# Nanobody variants against 4a-hydroxytetrahydrobiopterin dehydratase

The target was 4a-hydroxytetrahydrobiopterin dehydratase from Bacteroidia.

Target sequence: MNILIDQGWSEIDSKLIKNYVLTNFVEAINFINLIAESAENMDHHPDLKLYNYKNVRITLTTHSSGRITDKDIDLAKQVDQIYESMK

Starting nanobody, numbered sequentially along the chain: QLQLVESGGGLVQAGGSMRLSCAASGTSTVSMFGWHRQAPGKQRELVARINSGLTNYDDSVKGRFTISRDNTKNTVYLQMNSLKVEDTAVYYCAAVVFPKGPGEPPSDYWGQGTQVTVSS

All structures and effects on binding described here were computed by a prediction model, not measured in a laboratory.

## CDR2 and CDR3 at opposite sides of the site

The first mutant, N56->G, removed a CDR2 side chain that hydrogen-bonded to target N24 and lay against target E27. Predicted binding was weaker than for the starting nanobody, which remained the parent sequence, meaning the best design so far and the basis of the next mutant. The complex could not be modelled reliably, but glycine has no side chain with which to make either contact, and that probably accounted for the loss.

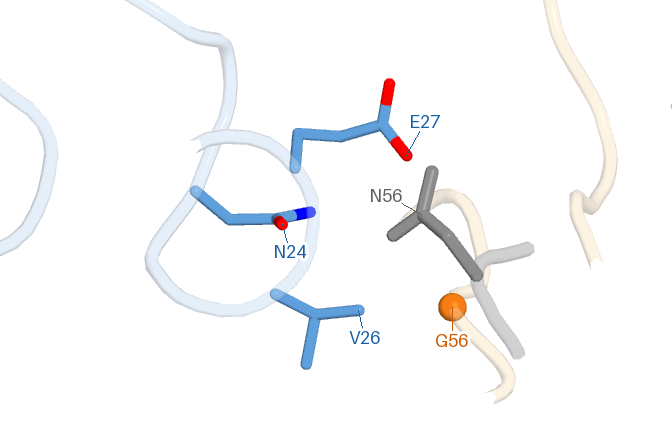
N56->G is shown near target N24, V26 and E27, with the old side chain in gray, the new residue in orange and target residues in blue. The close-ups each come from a single predicted structure, whose polar contacts are dashed; the description keeps to bonds found in a majority of the models.

In CDR3, P106->R replaced a proline that rested on target I82 and made a backbone hydrogen bond to target Q81. The change was predicted to diminish binding severely and was discarded. No trustworthy binding geometry emerged. A long, charged arginine may have been hard to accommodate where a compact ring had met a hydrophobic residue.

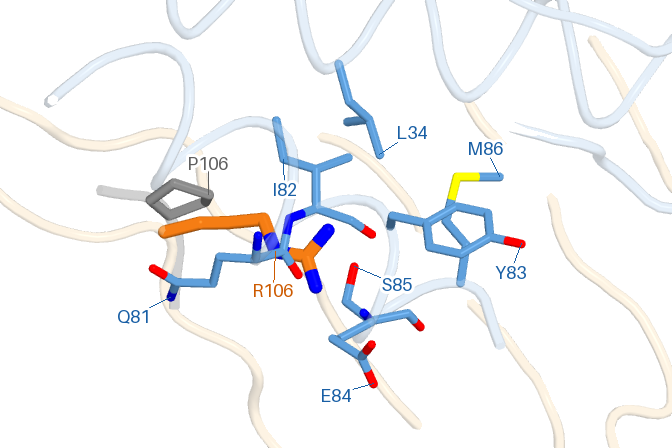
P106->R is overlaid on the parent's pose, near target Q81, I82 and S85.

## Around target E37, Q78 and L34

S31->A took away the hydroxyl through which this CDR1 residue hydrogen-bonded to target E37. Predicted binding was essentially unchanged, and the parent sequence kept serine. The alanine only grazed target L34 and E37. The hydrogen bond seemed to be worth little, as is common when water can satisfy the same polar groups.

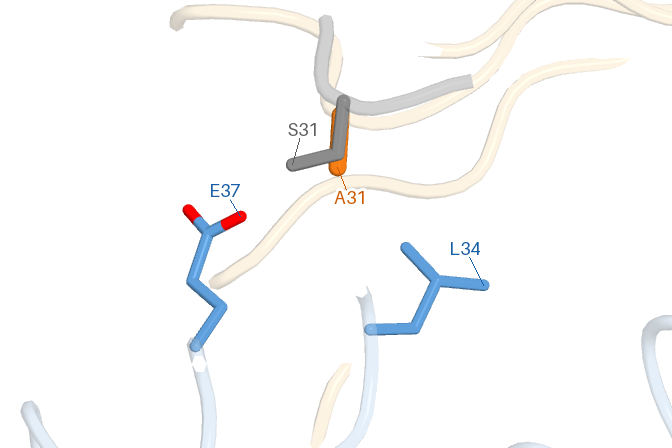
S31->A appears beside target L34 and E37.

E104->N exchanged an acidic CDR3 residue, in only faint contact with target Q78, for a shorter, uncharged one. The change was computed to be neutral and was not retained. Asparagine was just as loosely associated with target Q78, suggesting that neither side chain contributed much.

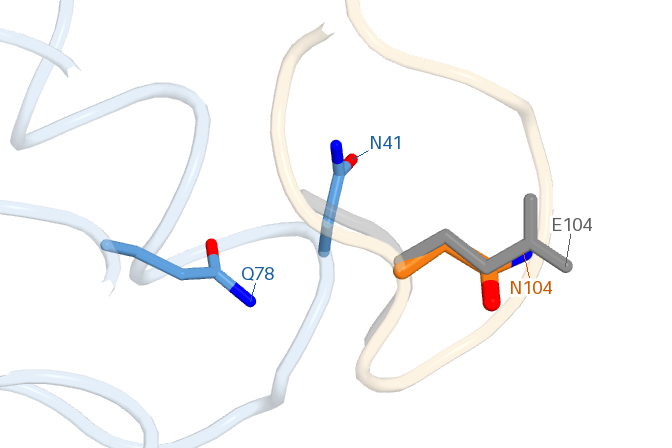
E104->N is drawn with target N41 and Q78.

M32->E put a carboxylate in place of the CDR1 methionine that leaned on target L34. The modelled interface deteriorated sharply, so methionine stayed. The mutant could not be placed on the target with any certainty. A likely cause was the cost of stripping water from a charge next to leucine, which offers no polar partner in return.

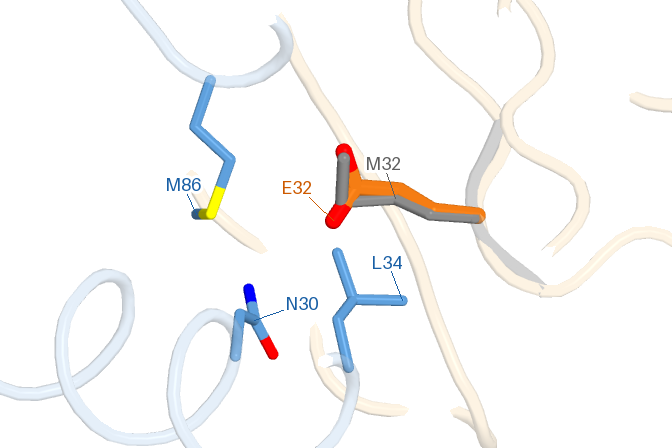
M32->E is superimposed on the parent's pose, with target N30, L34 and M86.

F98->I swapped an aromatic ring for a smaller, branched aliphatic side chain at a CDR3 position touching target L34, E37 and S38. Predicted binding was much stronger, and this mutant became the parent sequence. I98 kept those contacts and also reached target I82. Elsewhere in the loop, P99 gained a backbone hydrogen bond to target N41 and P106 settled against target Q81, while binder G103 and P105 lost their contacts with target Q78. Isoleucine probably fitted the helical surface more closely than the flat ring, letting CDR3 reseat itself.

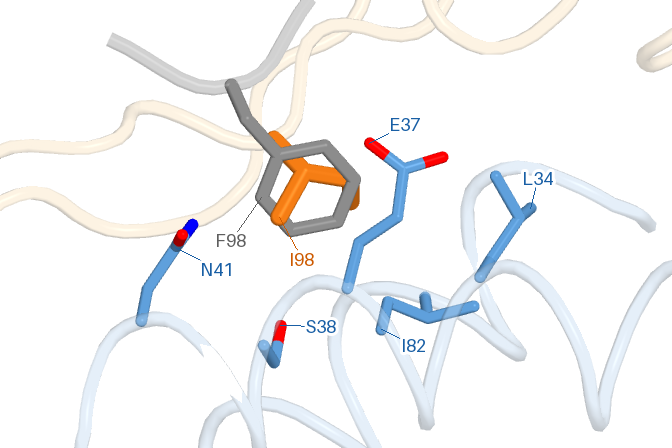
F98->I is shown among target L34, E37, S38, N41 and I82.

## CDR2 opposite target N30 and L34

N51->V made a polar CDR2 position hydrophobic; the asparagine had only brushed target N30, N33 and L34. The change was predicted to boost binding and joined I98 in the parent sequence. Valine sat firmly against target N30 and L34. Target S85 also gained a contact with binder M32 and a hydrogen bond with binder D108. A small nonpolar group presumably covered the target leucine better than an amide could.

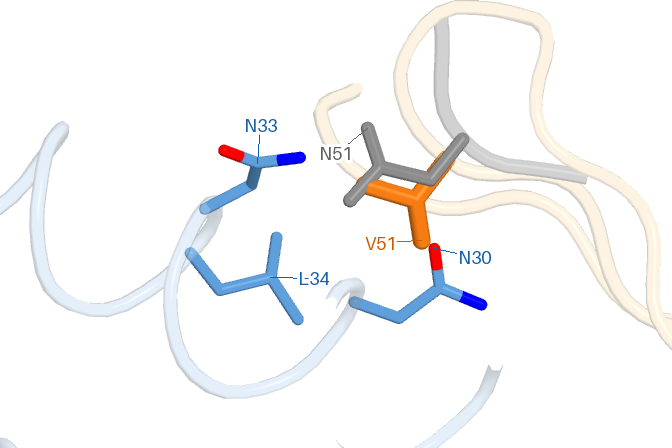
N51->V faces target N30, N33 and L34.

V51->T then replaced a methyl group of that valine with a hydroxyl, preserving the branched shape that had met target N30 and L34. This was computed to be unfavorable, and valine was kept. Threonine touched target N30 and hydrogen-bonded to it, but gave up target L34, and binder M32 parted from target S85. Because the side chains are so similar in size, the comparison suggested that nonpolar contact mattered more here than an added hydrogen bond.

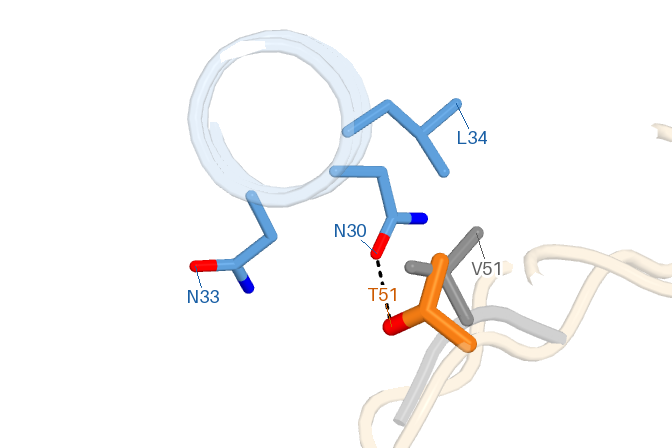
V51->T is pictured with target N30, N33 and L34.

## CDR3 along the helix bearing target Q78 and S85

P106->T introduced a small polar residue where proline now lay across target Q78, Q81 and I82. Predicted binding hardly moved, and proline stayed in the parent sequence. Threonine traded that packing for a hydrogen bond to target Q78 and a backbone hydrogen bond to target Q81. Binder V96 gained contact with target S85 as binder M32 lost it, and binder P99 reached target Q78. These gains and losses may have cancelled. The earlier result with arginine thus appeared to reflect its size or charge more than the loss of proline.

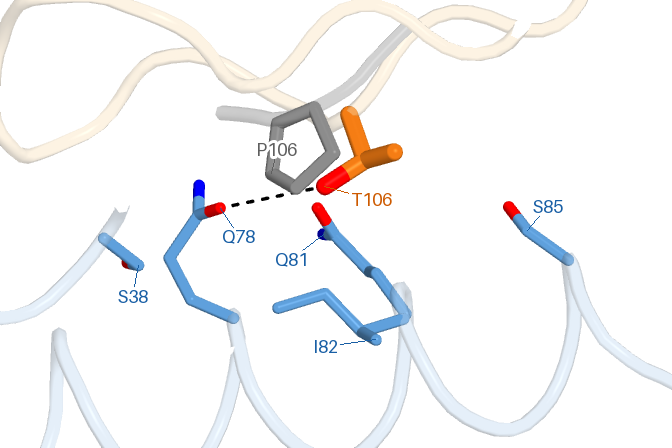
P106->T is displayed with target Q78, Q81, I82 and S85.

V96->L lengthened a hydrophobic CDR3 side chain that, in the parent sequence, scarcely reached target S85. The modelled interface improved, and leucine was carried forward with V51 and I98. L96 pressed against both L34 and S85 of the target. Its extra reach likely filled space between the helices that valine had left open.

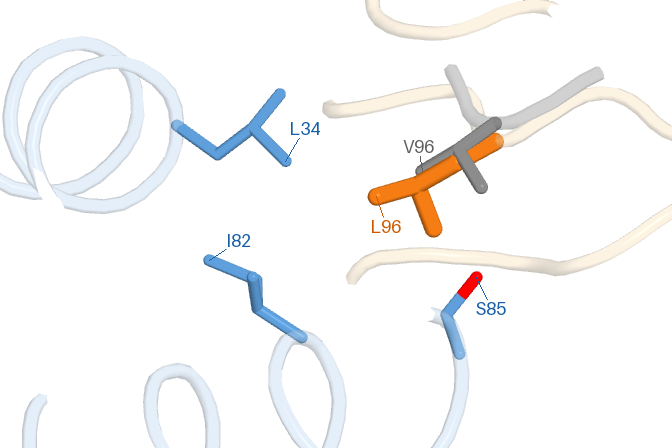
V96->L is seen with target L34, I82 and S85.

## Contacts with target S85, V26 and I29

D108->N removed the charge from a CDR3 residue that lay against target S85 and hydrogen-bonded to it. The change had no appreciable effect on predicted binding and was not adopted. Asparagine made only marginal contact with target S85, implying that neither the charge nor the hydrogen bond was essential.

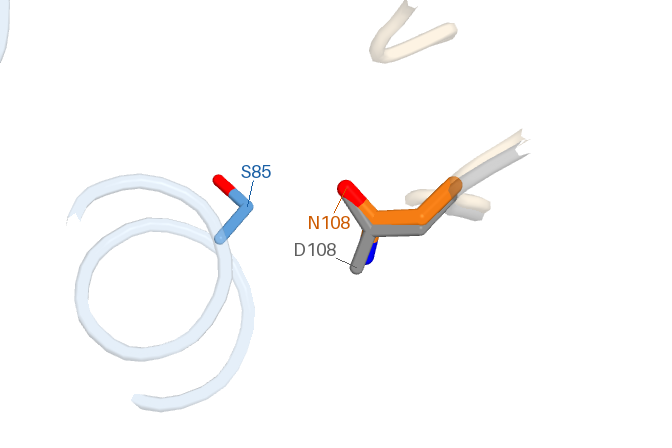
D108->N is shown next to target S85.

In CDR2, L54->I moved the branch point of a side chain that rested on target V26 and I29. The modelled interface fared about the same, leaving leucine in place. Isoleucine skimmed target V26, I29, N30 and N33 without fitting closely against any of them. This position apparently tolerated a looser fit, at least between similar hydrophobic residues.

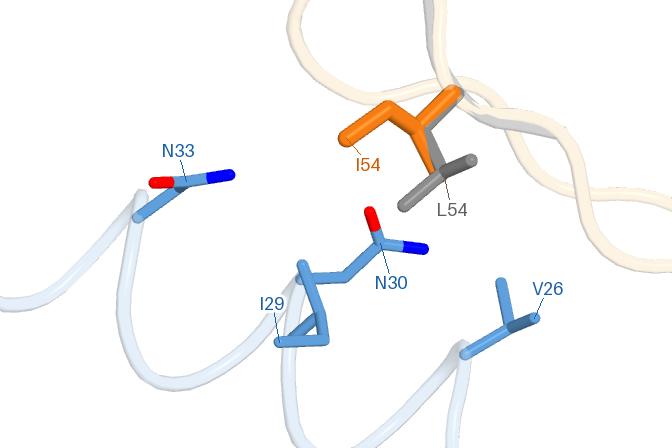
L54->I appears with target V26, I29, N30 and N33.

D108->G deleted the whole side chain that touched and hydrogen-bonded to target S85. Predicted binding was again comparable, and the parent sequence kept aspartate. Glycine made no consistent contact with the target. Together with the asparagine mutant, this suggested that binder position 108 added little despite its visible hydrogen bond.

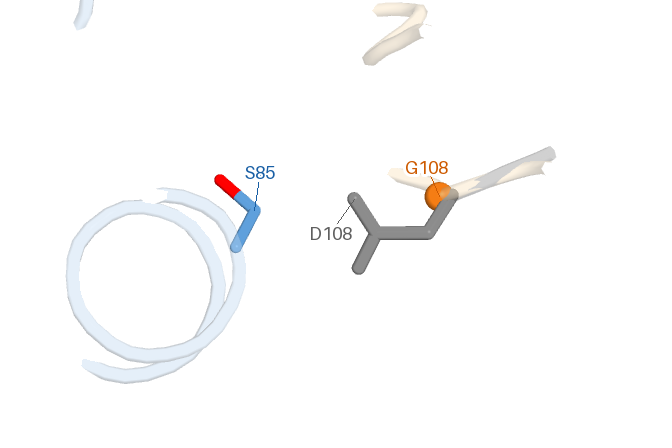
D108->G is drawn alongside target S85.

## CDR3 and CDR1 around target I82 and L34

P106->V placed a branched nonpolar residue where the proline ring met target Q78, Q81 and I82. The change was computed to make little difference, so proline remained. Valine preserved those contacts and added a backbone hydrogen bond to target Q81. Binder P102 picked up target M42, while binder M32 and D108 lost their packing against target S85. As with threonine, a compact side chain seemed sufficient here.

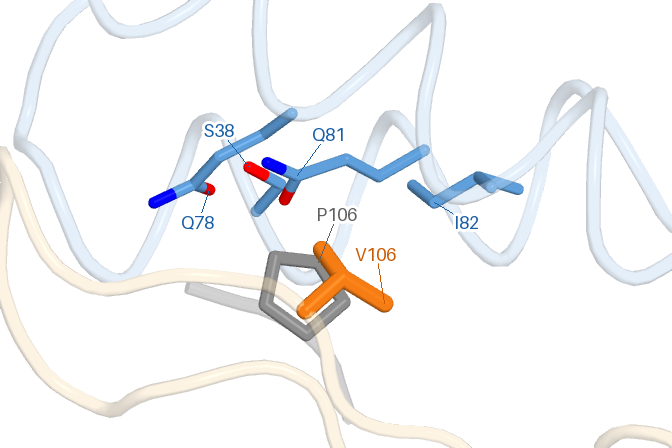
P106->V is shown with target S38, Q78, Q81 and I82.

L96->I substituted an isomer for the leucine spanning target L34 and S85. It was predicted to weaken binding and was dropped. Isoleucine held on to target S85 but not L34. In addition, binder M32 lost target S85 and M86, and binder I98 lost target I82. Both isoleucine and valine branch next to the backbone, so leucine's more distant branch probably put bulk where this surface had room for it, without disturbing its neighbors.

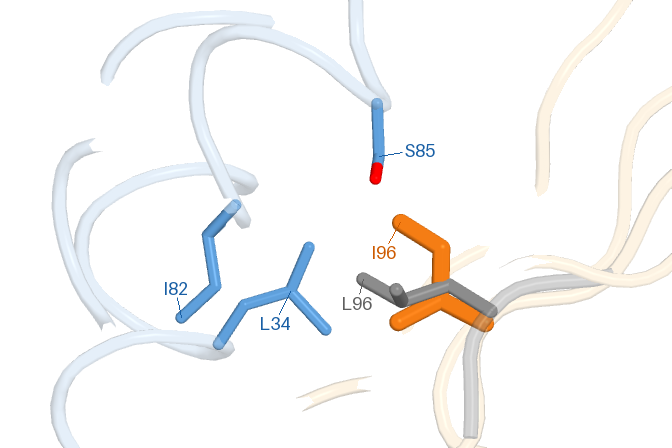
L96->I is pictured near target L34, I82 and S85.

S31->N put a larger polar side chain in place of the CDR1 serine that hydrogen-bonded to target E37. Predicted binding stayed level, and serine was retained. Like alanine, asparagine lost the hydrogen bond and made only glancing contact with target L34 and E37, further evidence that this bond was dispensable.

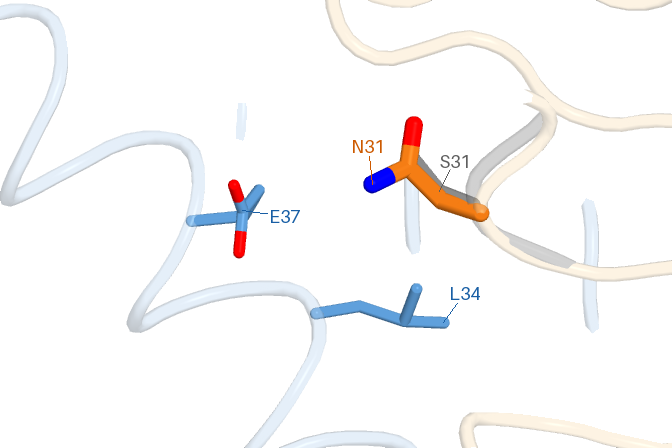
S31->N is displayed beside target L34 and E37.

## The interface as a whole

The best design overall carried N51->V/V96->L/F98->I. Its predicted binding was much stronger than that of the starting nanobody, and its interface was modelled with confidence.

Final sequence: QLQLVESGGGLVQAGGSMRLSCAASGTSTVSMFGWHRQAPGKQRELVARIVSGLTNYDDSVKGRFTISRDNTKNTVYLQMNSLKVEDTAVYYCAALVIPKGPGEPPSDYWGQGTQVTVSS

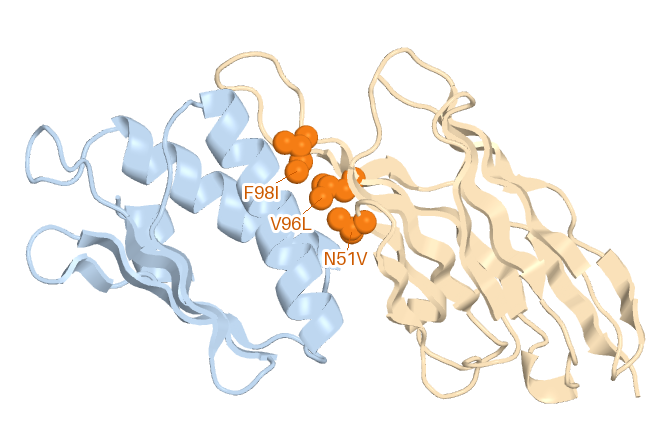
The whole final complex is shown with the target in pale blue, the nanobody in pale orange and the side chains that differ from the start as orange spheres.

The predictions favored a binder that surrounded target L34, and reached across to target I82, S85 and M86, with well-fitted nonpolar side chains. Binder M32, V51, L96 and I98 formed this core. Shape mattered as well as hydrophobicity: isoleucine was preferred to phenylalanine at position 98, whereas position 96 favored leucine over both valine and isoleucine.

Around the core, the predictions supported keeping binder N56 against target N24 and E27, and a compact residue such as proline, valine or threonine at binder position 106. Binder R49 formed a salt bridge with target E27 in both the starting and final designs, but it was never changed, so its contribution remained untested. Binder positions 31, 54, 104 and 108 were indifferent to the changes tried.

The changes to avoid, according to the predictions, were charged or polar groups facing target L34 from binder positions 32 and 51, a long charged residue at 106, and removal of the side chain at 56. At the center of this site, close nonpolar fit appeared to do more for predicted binding than an extra side-chain hydrogen bond.